# A nanobody against Avd, mutation by mutation

The target is the diversity-generating retroelement protein Avd from Aliarcobacter.

Target sequence: MENRYFLIEKKIKDLISYINIYSKHLPKHEKYVLGEKLRRLSYEILELAITVNKKVFKKTDLTQLNIKHEILRQLVEVSYDLGYVDKVQRYHHLSLLIDELGKMIGSWIKKLPKSGEN

Starting nanobody, numbered sequentially along the chain: EVQLVESGGGTVQPGGSLRLSCEVSGTIFSIFTMGWDRQAPGKQRELVATISSSDITRYADSVKGRFAISRDKDKNTVYLEMNNLKPEDTAVYYCDVLVRYLDSGSIDLSWGQGTQVTVSS

Co-folded model of the target and the binder:
């Protein structure tokens, strides 16, 4: 039986790997601004997932994980809306990976006790 | 090396149906997402549909309700069922995939040569 955390960790690492490639295809100046922001955010998402897995009281950090995930989605969408992506397929495949992670985070949140519990 | 072979294109009348398939082969560890794009003469390439390894799908607004994407995980094959075809659907349809390459370990796109779909009366 696979651990929910193990699957989420694997998805985040795969996402980091592809974001590195995605960022290389941004316009030169955006590699150092938006590209760096995307990469940093993806690392922060991994750090938060690890933190949630190791802590007894998970709600605060899982909420932050969910926030960081939404910020990542929005910035990736900005890169597409501003015309920075040379091939639309790069955006659509990245967006789908982000959606998959979002569903996993949402499921993790639903498994937590409701307010006033651990 | 990764190869994508599209098939199933052809000429149909408006209201007709076609089923496209794309088989992925070569030196890959895994496939993360698969999709179909199309390009009509004089137009930019545009999304048609994508599907993830967990069966999350996305469709362009212009094909929702008419097209269905699916995959066969055992055969590394993605399908596009196209129903109620319109002249506006005339284009070269390209398969594309996000894969982890065996040799480098990196994750990147790969795409095929395309298959022609023509909808004319």
């Amino acid at each position: 039986m696979e651990n929910r955390y193990f699957l989420i960790e694997k998805k985040i690492k795969d996402l980091i790997s592809y974001i590195n490639i995605y960022s290389k295809h941004l316009p030169k100046h955006e590699k150092y601004v938006l590209g760096e922001k995307l990469r940093r955010l993806s690392y922060e998402i991994l750090e938060l997932a690890i933190t949630v897995n190791k802590k007894v009281f998970k709600k605060t950090d899982l909420t932050q994980l969910n926030i960081k995930h939404e910020i990542l989605r929005q910035l990736v969408e900005v890169s597409y809306d501003l015309g920075y992506v040379d091939k639309v397929q790069r955006y659509h495949h990245l967006s789908l990976l982000i959606d998959e992670l979002g569903k996993m985070i949402g499921s993790w949140i639903k498994k937590l006790p409701k307010s006033g519990e651990n | 090396e990764v190869q994508l072979v599209e098939s199933g294109g052809g000429t149909v009348q408006p209201g007709g149906s076609l089923r496209l398939s794309c088989e992925v082969s070569g030196t890959i560890f895994s496939i993360f997402t698969m999709g179909w794009d199309r390009q009509a003469p004089g137009k930019q390439r545009e999304l048609v549909a994508t599907i993830s390894s967990s069966d999350i799908t996305r469709y362009a607004d212009s094909v929702k309700g008419r097209f269905a994407i699916s995959r066969d995980k055992d055969k590394n094959t993605v399908y596009l069922e196209m129903n109620n075809l319109k002249p506006e659907d005339t284009a070269v349809y390209y398969c594309d995939v996000l894969v982890r390459y065996l040799d480098s370990g990196s994750i990147d796109l790969s795409w095929g040569q395309g298959t022609q779909v023509t909808v004319s009366s």

Every structure and mutational effect described here is a computed prediction, not a measurement.

## Round 1: S54P

The binder's S54, in CDR2, forms side-chain and backbone hydrogen bonds with target E100. As a result of S54P, predicted affinity falls, and the starting sequence remains the working design.

Proline only grazes E100, and the neighboring binder S53 loses its hydrogen bond to target K11. With neither a hydroxyl nor a backbone NH, proline probably leaves the carboxylate short of donors.

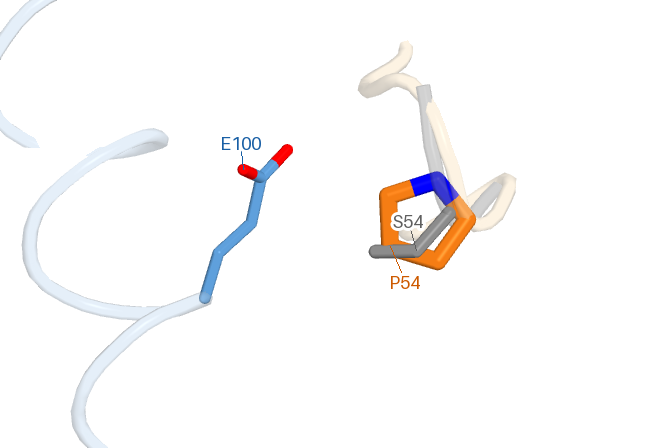
S54P beside target E100, with the old side chain in gray, the new one in orange and target residues in blue. Each close-up shows one of several predicted models, with close polar atoms joined by dashes; the description keeps to bonds found in a majority of the models.

## Round 2: F32R

In CDR1, the binder's F32 rests against target D14. We would expect the F32R variant to bind far more weakly than the working design, and it is discarded.

Arginine might seem a natural partner for aspartate, but no reliable pose emerges, so the contacts cannot explain the loss.

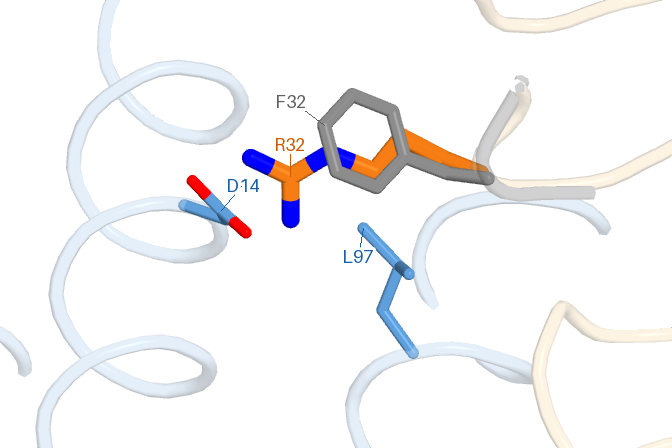
F32R laid onto the earlier design's pose, with target D14 and L97.

## Round 3: T33S/S53D

The binder's T33, in CDR1, hydrogen-bonds to target H93 and packs against H93 and L96, while S53 in CDR2 hydrogen-bonds to target K11. The T33S/S53D variant is predicted to bind better and becomes the working design.

S33 gives up the packing but retains the hydrogen bond. D53 forms a salt bridge with K11, which plausibly outweighs its closeness to the negative target E100. Neither mutation is tested alone, so the credit belongs to the pair.

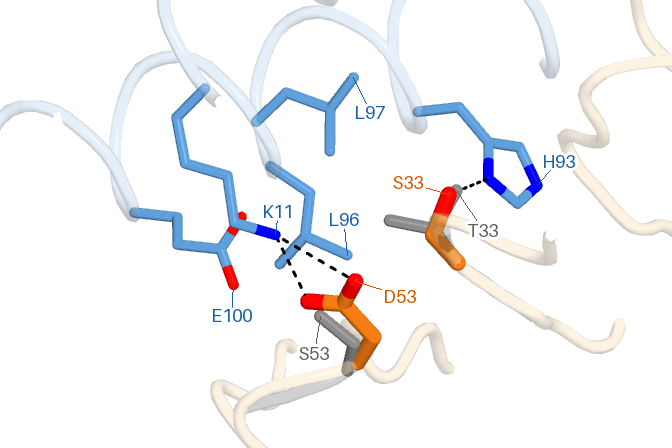
T33S/S53D with target K11, H93, L96, L97 and E100.

## Round 4: L98D/D108N

Both positions lie in the binder's CDR3. L98 packs against target Y18, H93 and L97, and D108 touches target I21 and forms a salt bridge with R90. The predicted effect on affinity is strongly detrimental, and the pair is rejected.

D98 hydrogen-bonds to Y18 and still touches H93 but loses L97, while N108 finds no lasting partner. Binder L109 also slips off R90 and H93. Placing a charge in a largely nonpolar patch is a likely cost, though this round cannot separate the two mutations.

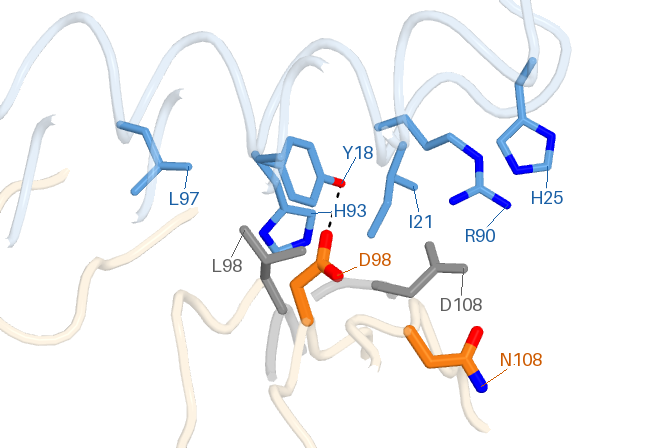
L98D/D108N with target Y18, I21, R90, H93 and L97.

## Round 5: L98D/L109F

The binder's L98 lies against target Y18, H93 and L97, and its CDR3 companion L109 against target Q89, R90 and H93. With L98D/L109F, much of the predicted affinity is lost, so both leucines stay.

The variant has no dependable pose to interpret. L98D is common to this loss and the previous one, but the bulkier F109 may also contribute.

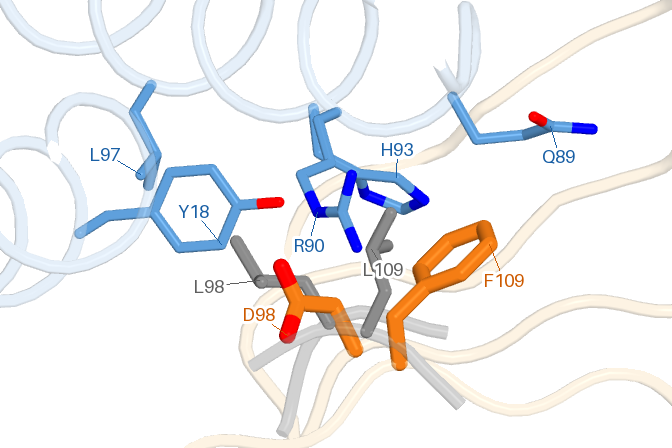
L98D/L109F with target Y18, Q89, R90, H93 and L97.

## Round 6: G35A/D53G

The binder's G35, in CDR1, is at the edge of contact with target H93, and D53 pairs with target K11 near E100. For G35A/D53G, we would expect much weaker binding, and the working design is unchanged.

A35 remains marginal to H93, while G53 loses the salt bridge and only brushes E100. Binder D108 also parts from target R90. Lost charge pairing and a looser CDR2 could be responsible, but an effect of the added methyl at 35 cannot be excluded.

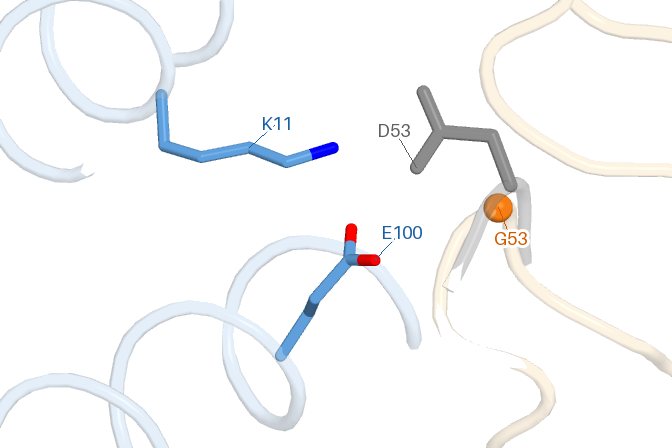
The D53G mutation of this pair, with target K11 and E100.

## Round 7: L109Y

The binder's L109 nestles against target Q89, R90 and H93. The L109Y variant is predicted to bind far worse and is dropped.

Tyrosine keeps Q89 and R90 and reaches target K87, but no longer packs on H93. The long, flat ring apparently fits this site less well than a compact, branched side chain.

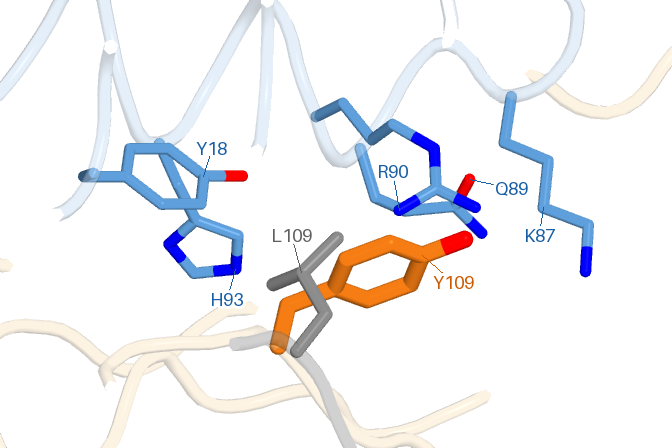
L109Y with target K87, Q89, R90 and H93.

## Round 8: T50A

The binder's T50, in CDR2, makes only glancing contact with target H93 and L96. No appreciable effect on affinity is expected from T50A, and threonine is retained.

Alanine still skims L96. The hydroxyl and methyl it lacks seem to contribute little in this design.

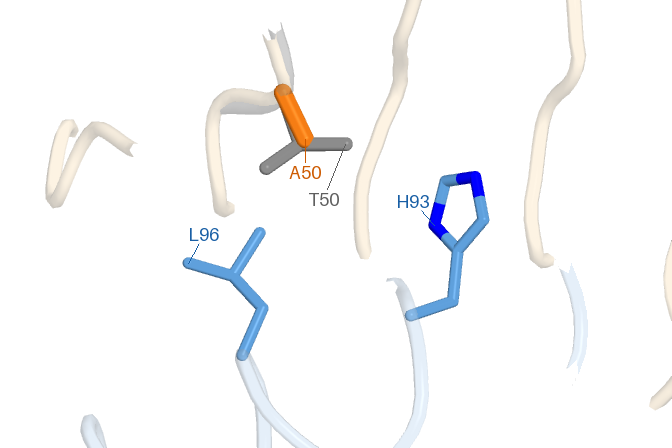
T50A with target H93 and L96.

## Round 9: D96I

In CDR3, the binder's D96 packs against target Q89 and hydrogen-bonds to H93. As a result of D96I, modelled affinity declines, and the mutation is set aside.

Isoleucine preserves the packing but cannot accept a hydrogen bond, which probably matters beside the histidine. Farther away, binder D53 loses its salt bridge to target K11, so the cost may not be wholly local.

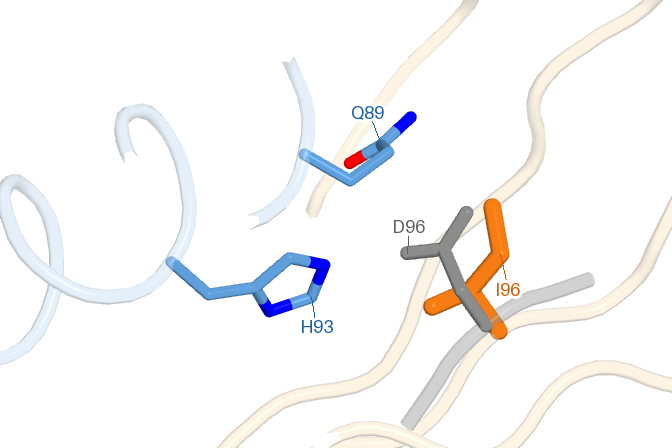
D96I with target Q89 and H93.

## Round 10: S33L

The binder's S33 hydrogen-bonds to target H93. We would expect the S33L variant to bind far more weakly than the working design, which keeps its serine.

Leucine packs against target H93, L96 and L97, but the hydrogen bond is gone. In CDR2, binder S52 and I56 lose L96, and S54 loses its backbone bond to E100. The extra bulk seems to gain local contact by displacing the neighboring loop.

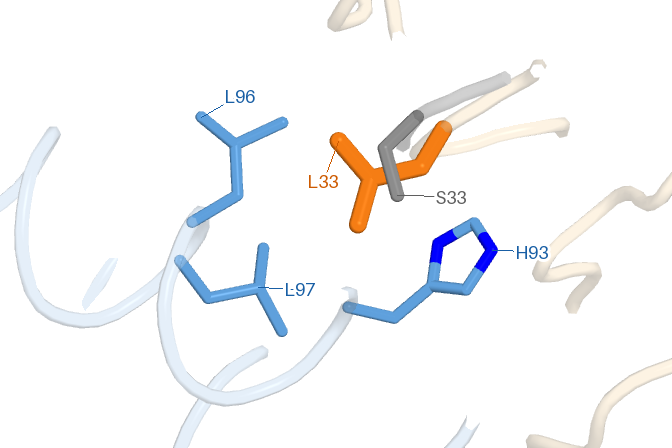
S33L with target H93, L96 and L97.

## Round 11: D108N

The binder's D108 touches target I21 and pairs with R90. The D108N variant shows no clear predicted gain or loss and is not carried forward.

Asparagine holds no persistent contact with the target, so the salt bridge appears dispensable. This points to L98D as the main cause of the loss in round 4, consistent with round 5.

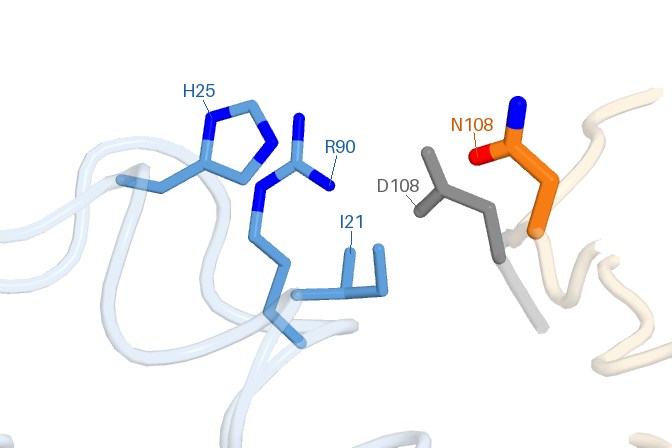
D108N with target I21, H25 and R90.

## Round 12: S33R/D96E

The binder's S33 and D96 both hydrogen-bond to target H93, and D96 also packs against Q89. Little effect on affinity is predicted for S33R/D96E, and the working design stands.

The nanobody, however, adopts a different pose. R33 forms a salt bridge with target E77, packs against Y80 and Y91 and hydrogen-bonds to Y91, while E96 hydrogen-bonds to H92. The similar outcome therefore does not show that the original site tolerates these longer side chains.

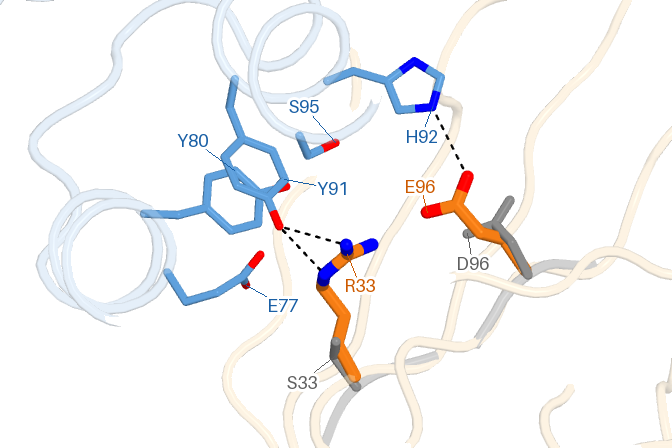
S33R/D96E with the old binder laid onto the new pose, showing target E77, Y80, Y91 and H92.

## Round 13: L109S

The binder's L109 covers target Q89, R90 and H93. With L109S, predicted affinity drops, and leucine is kept.

Serine makes only faint contact with those residues and Y18, and binder D53 again loses target K11. Since tyrosine fares worse still, this position seems to favor a medium-sized aliphatic side chain that fills the space without crowding it.

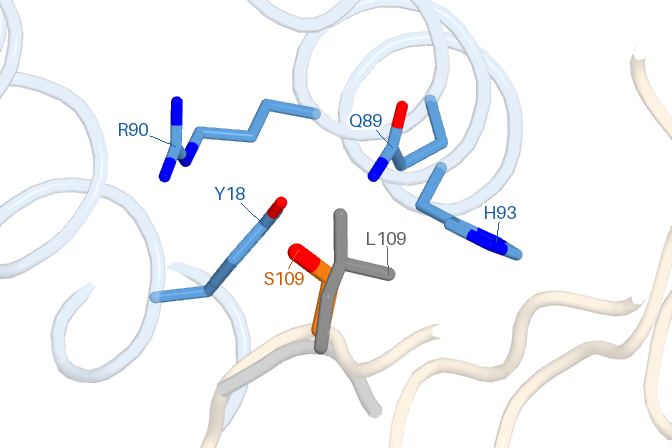
L109S with target Y18, Q89, R90 and H93.

## Round 14: F32R

The binder's F32, which packs against target D14, is again replaced by arginine, now alongside S33 and D53. We would expect binding far weaker than the working design's, and the variant is rejected.

This time the model finds a different pose. R32 forms salt bridges with target E77 and D81, a backbone hydrogen bond with Y80 and a hydrogen bond with Y91. These attractive local contacts apparently cannot make up for leaving the original arrangement.

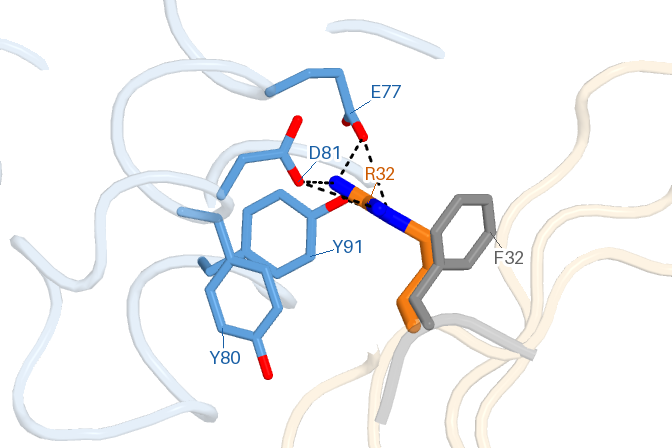
F32R with the old binder laid onto the new pose, showing target E77, Y80, D81 and Y91.

## Round 15: F32M

Here the binder's F32 ring, lying against target D14, gives way to methionine. The F32M variant is predicted to bind better and becomes the working design.

M32 still packs against D14. Binder R45 gains contact with target V88 and T50 with L96, although I56 loses L96 and S54 loses its backbone bond to E100. A flexible, uncharged side chain may let the interface settle more comfortably, but the local contacts alone do not explain the gain.

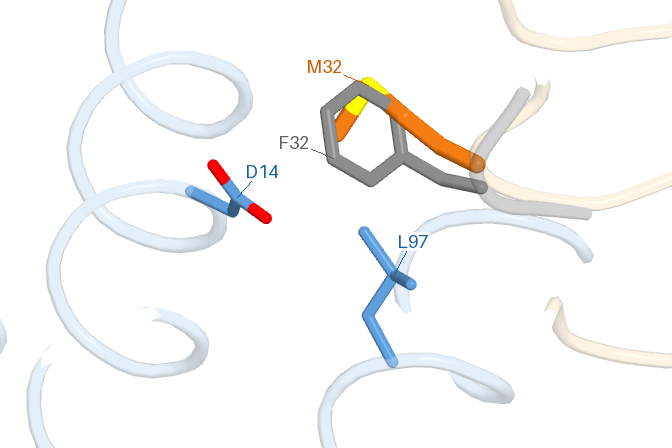
F32M with target D14 and L97.

## Round 16: I56F

The binder's I56, in CDR2, now packs against target E100 and K103. The predicted effect of I56F on affinity is beneficial, and it joins the working design.

Phenylalanine keeps both contacts and adds target L96 and D99. Its broad ring probably covers the leucine and the hydrocarbon portions of the charged side chains more fully. Elsewhere, binder D53 gains a salt bridge with target K10 while nearing the like-charged D14, D37 hydrogen-bonds to H92, and S54 gives up its bond to E100.

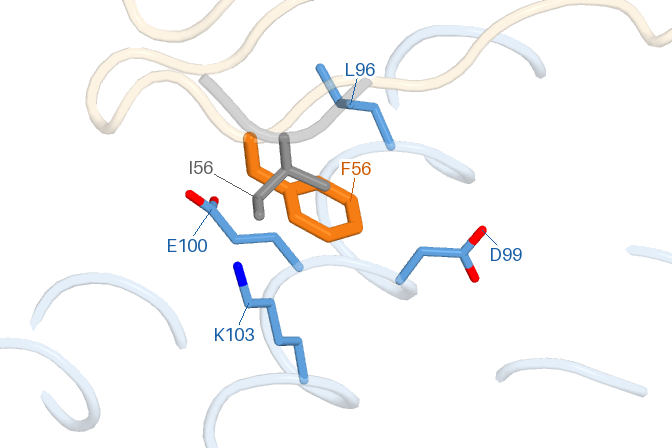
I56F with target L96, D99, E100 and K103.

## Round 17: G35S/D96Q

The binder's G35 scarcely reaches target H93, whereas D96 hydrogen-bonds to it and packs against Q89. As a result of G35S/D96Q, predicted affinity decreases, and neither mutation is adopted.

S35 now packs against and hydrogen-bonds to H93, while Q96 does the same with Q89. Binder D37 loses its bond to target H92, and S52 and R58 lose packing on L96 and S95, respectively. The rearranged network seems less favorable, though neither mutation can be blamed alone.

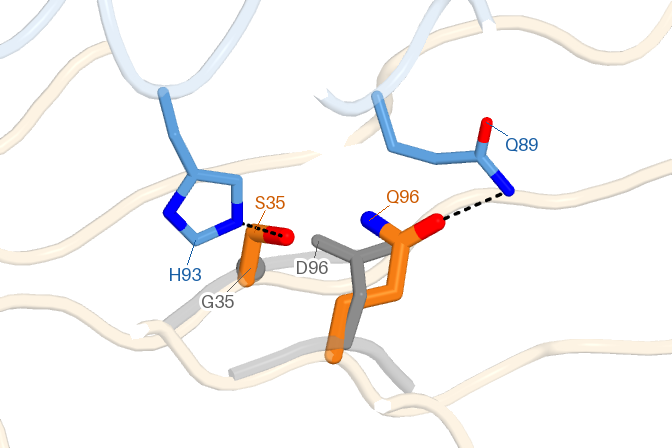
G35S/D96Q with target Q89 and H93.

## Round 18: I51N

The binder's I51, in CDR2, has only fleeting contact with target L96. For I51N, we would expect weaker binding than the working design's, and isoleucine stays.

Asparagine is just as peripheral, yet binder R58, R100 and I107 lose contacts with target S95, S17 and Y18, respectively. Isoleucine here typically points into the nanobody's core, so a polar replacement may disturb the support beneath the loops.

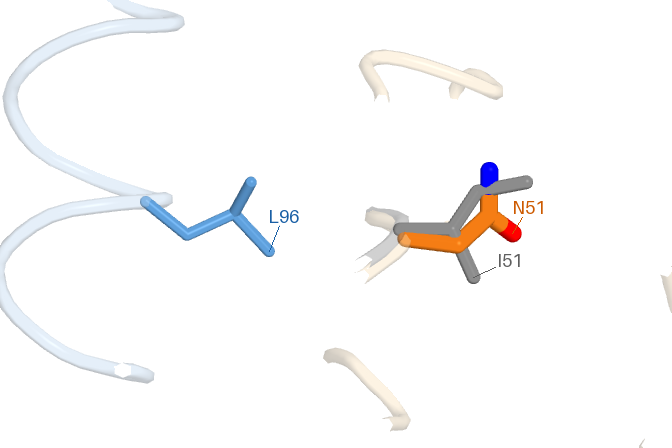
I51N with target L96.

## What Avd asks of a binder

The best design carries F32M/T33S/S53D/I56F. Its interface is modelled with confidence, and it is predicted to bind far better than the starting nanobody.

Final sequence: EVQLVESGGGTVQPGGSLRLSCEVSGTIFSIMSMGWDRQAPGKQRELVATISDSDFTRYADSVKGRFAISRDKDKNTVYLEMNNLKPEDTAVYYCDVLVRYLDSGSIDLSWGQGTQVTVSS

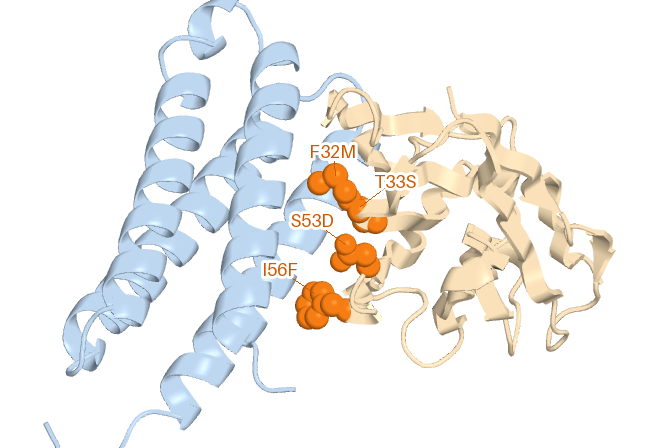
The final complex, with the target in pale blue, the binder in pale orange and the side chains that differ from the start as orange spheres.

The predictions favor a binder that surrounds target H93 with closely fitted side chains. A small hydroxyl at binder position 33 and aspartate at 96 supply hydrogen bonds. Leucines at 98 and 109 supply packing, extending to target Y18 and to Q89 and R90, respectively.

Around this center, the predictions favor methionine at binder position 32 against target D14, and phenylalanine at 56 across target L96, D99, E100 and K103. Aspartate at 53, introduced together with S33, complements target K10 and K11. Binder R58 and R100 pair with target D99 and D14, though neither is tested by mutation. Binder T50 and the charge of D108 appear to matter little.

The changes to avoid in the binder are arginine at 32, bulk at 33, proline at 54, a polar residue at 51, loss of the aspartate at 96, probably a negative charge at 98, and anything much larger or smaller than leucine at 109. In these models, a new contact helps only when the rest of the interface can accommodate it.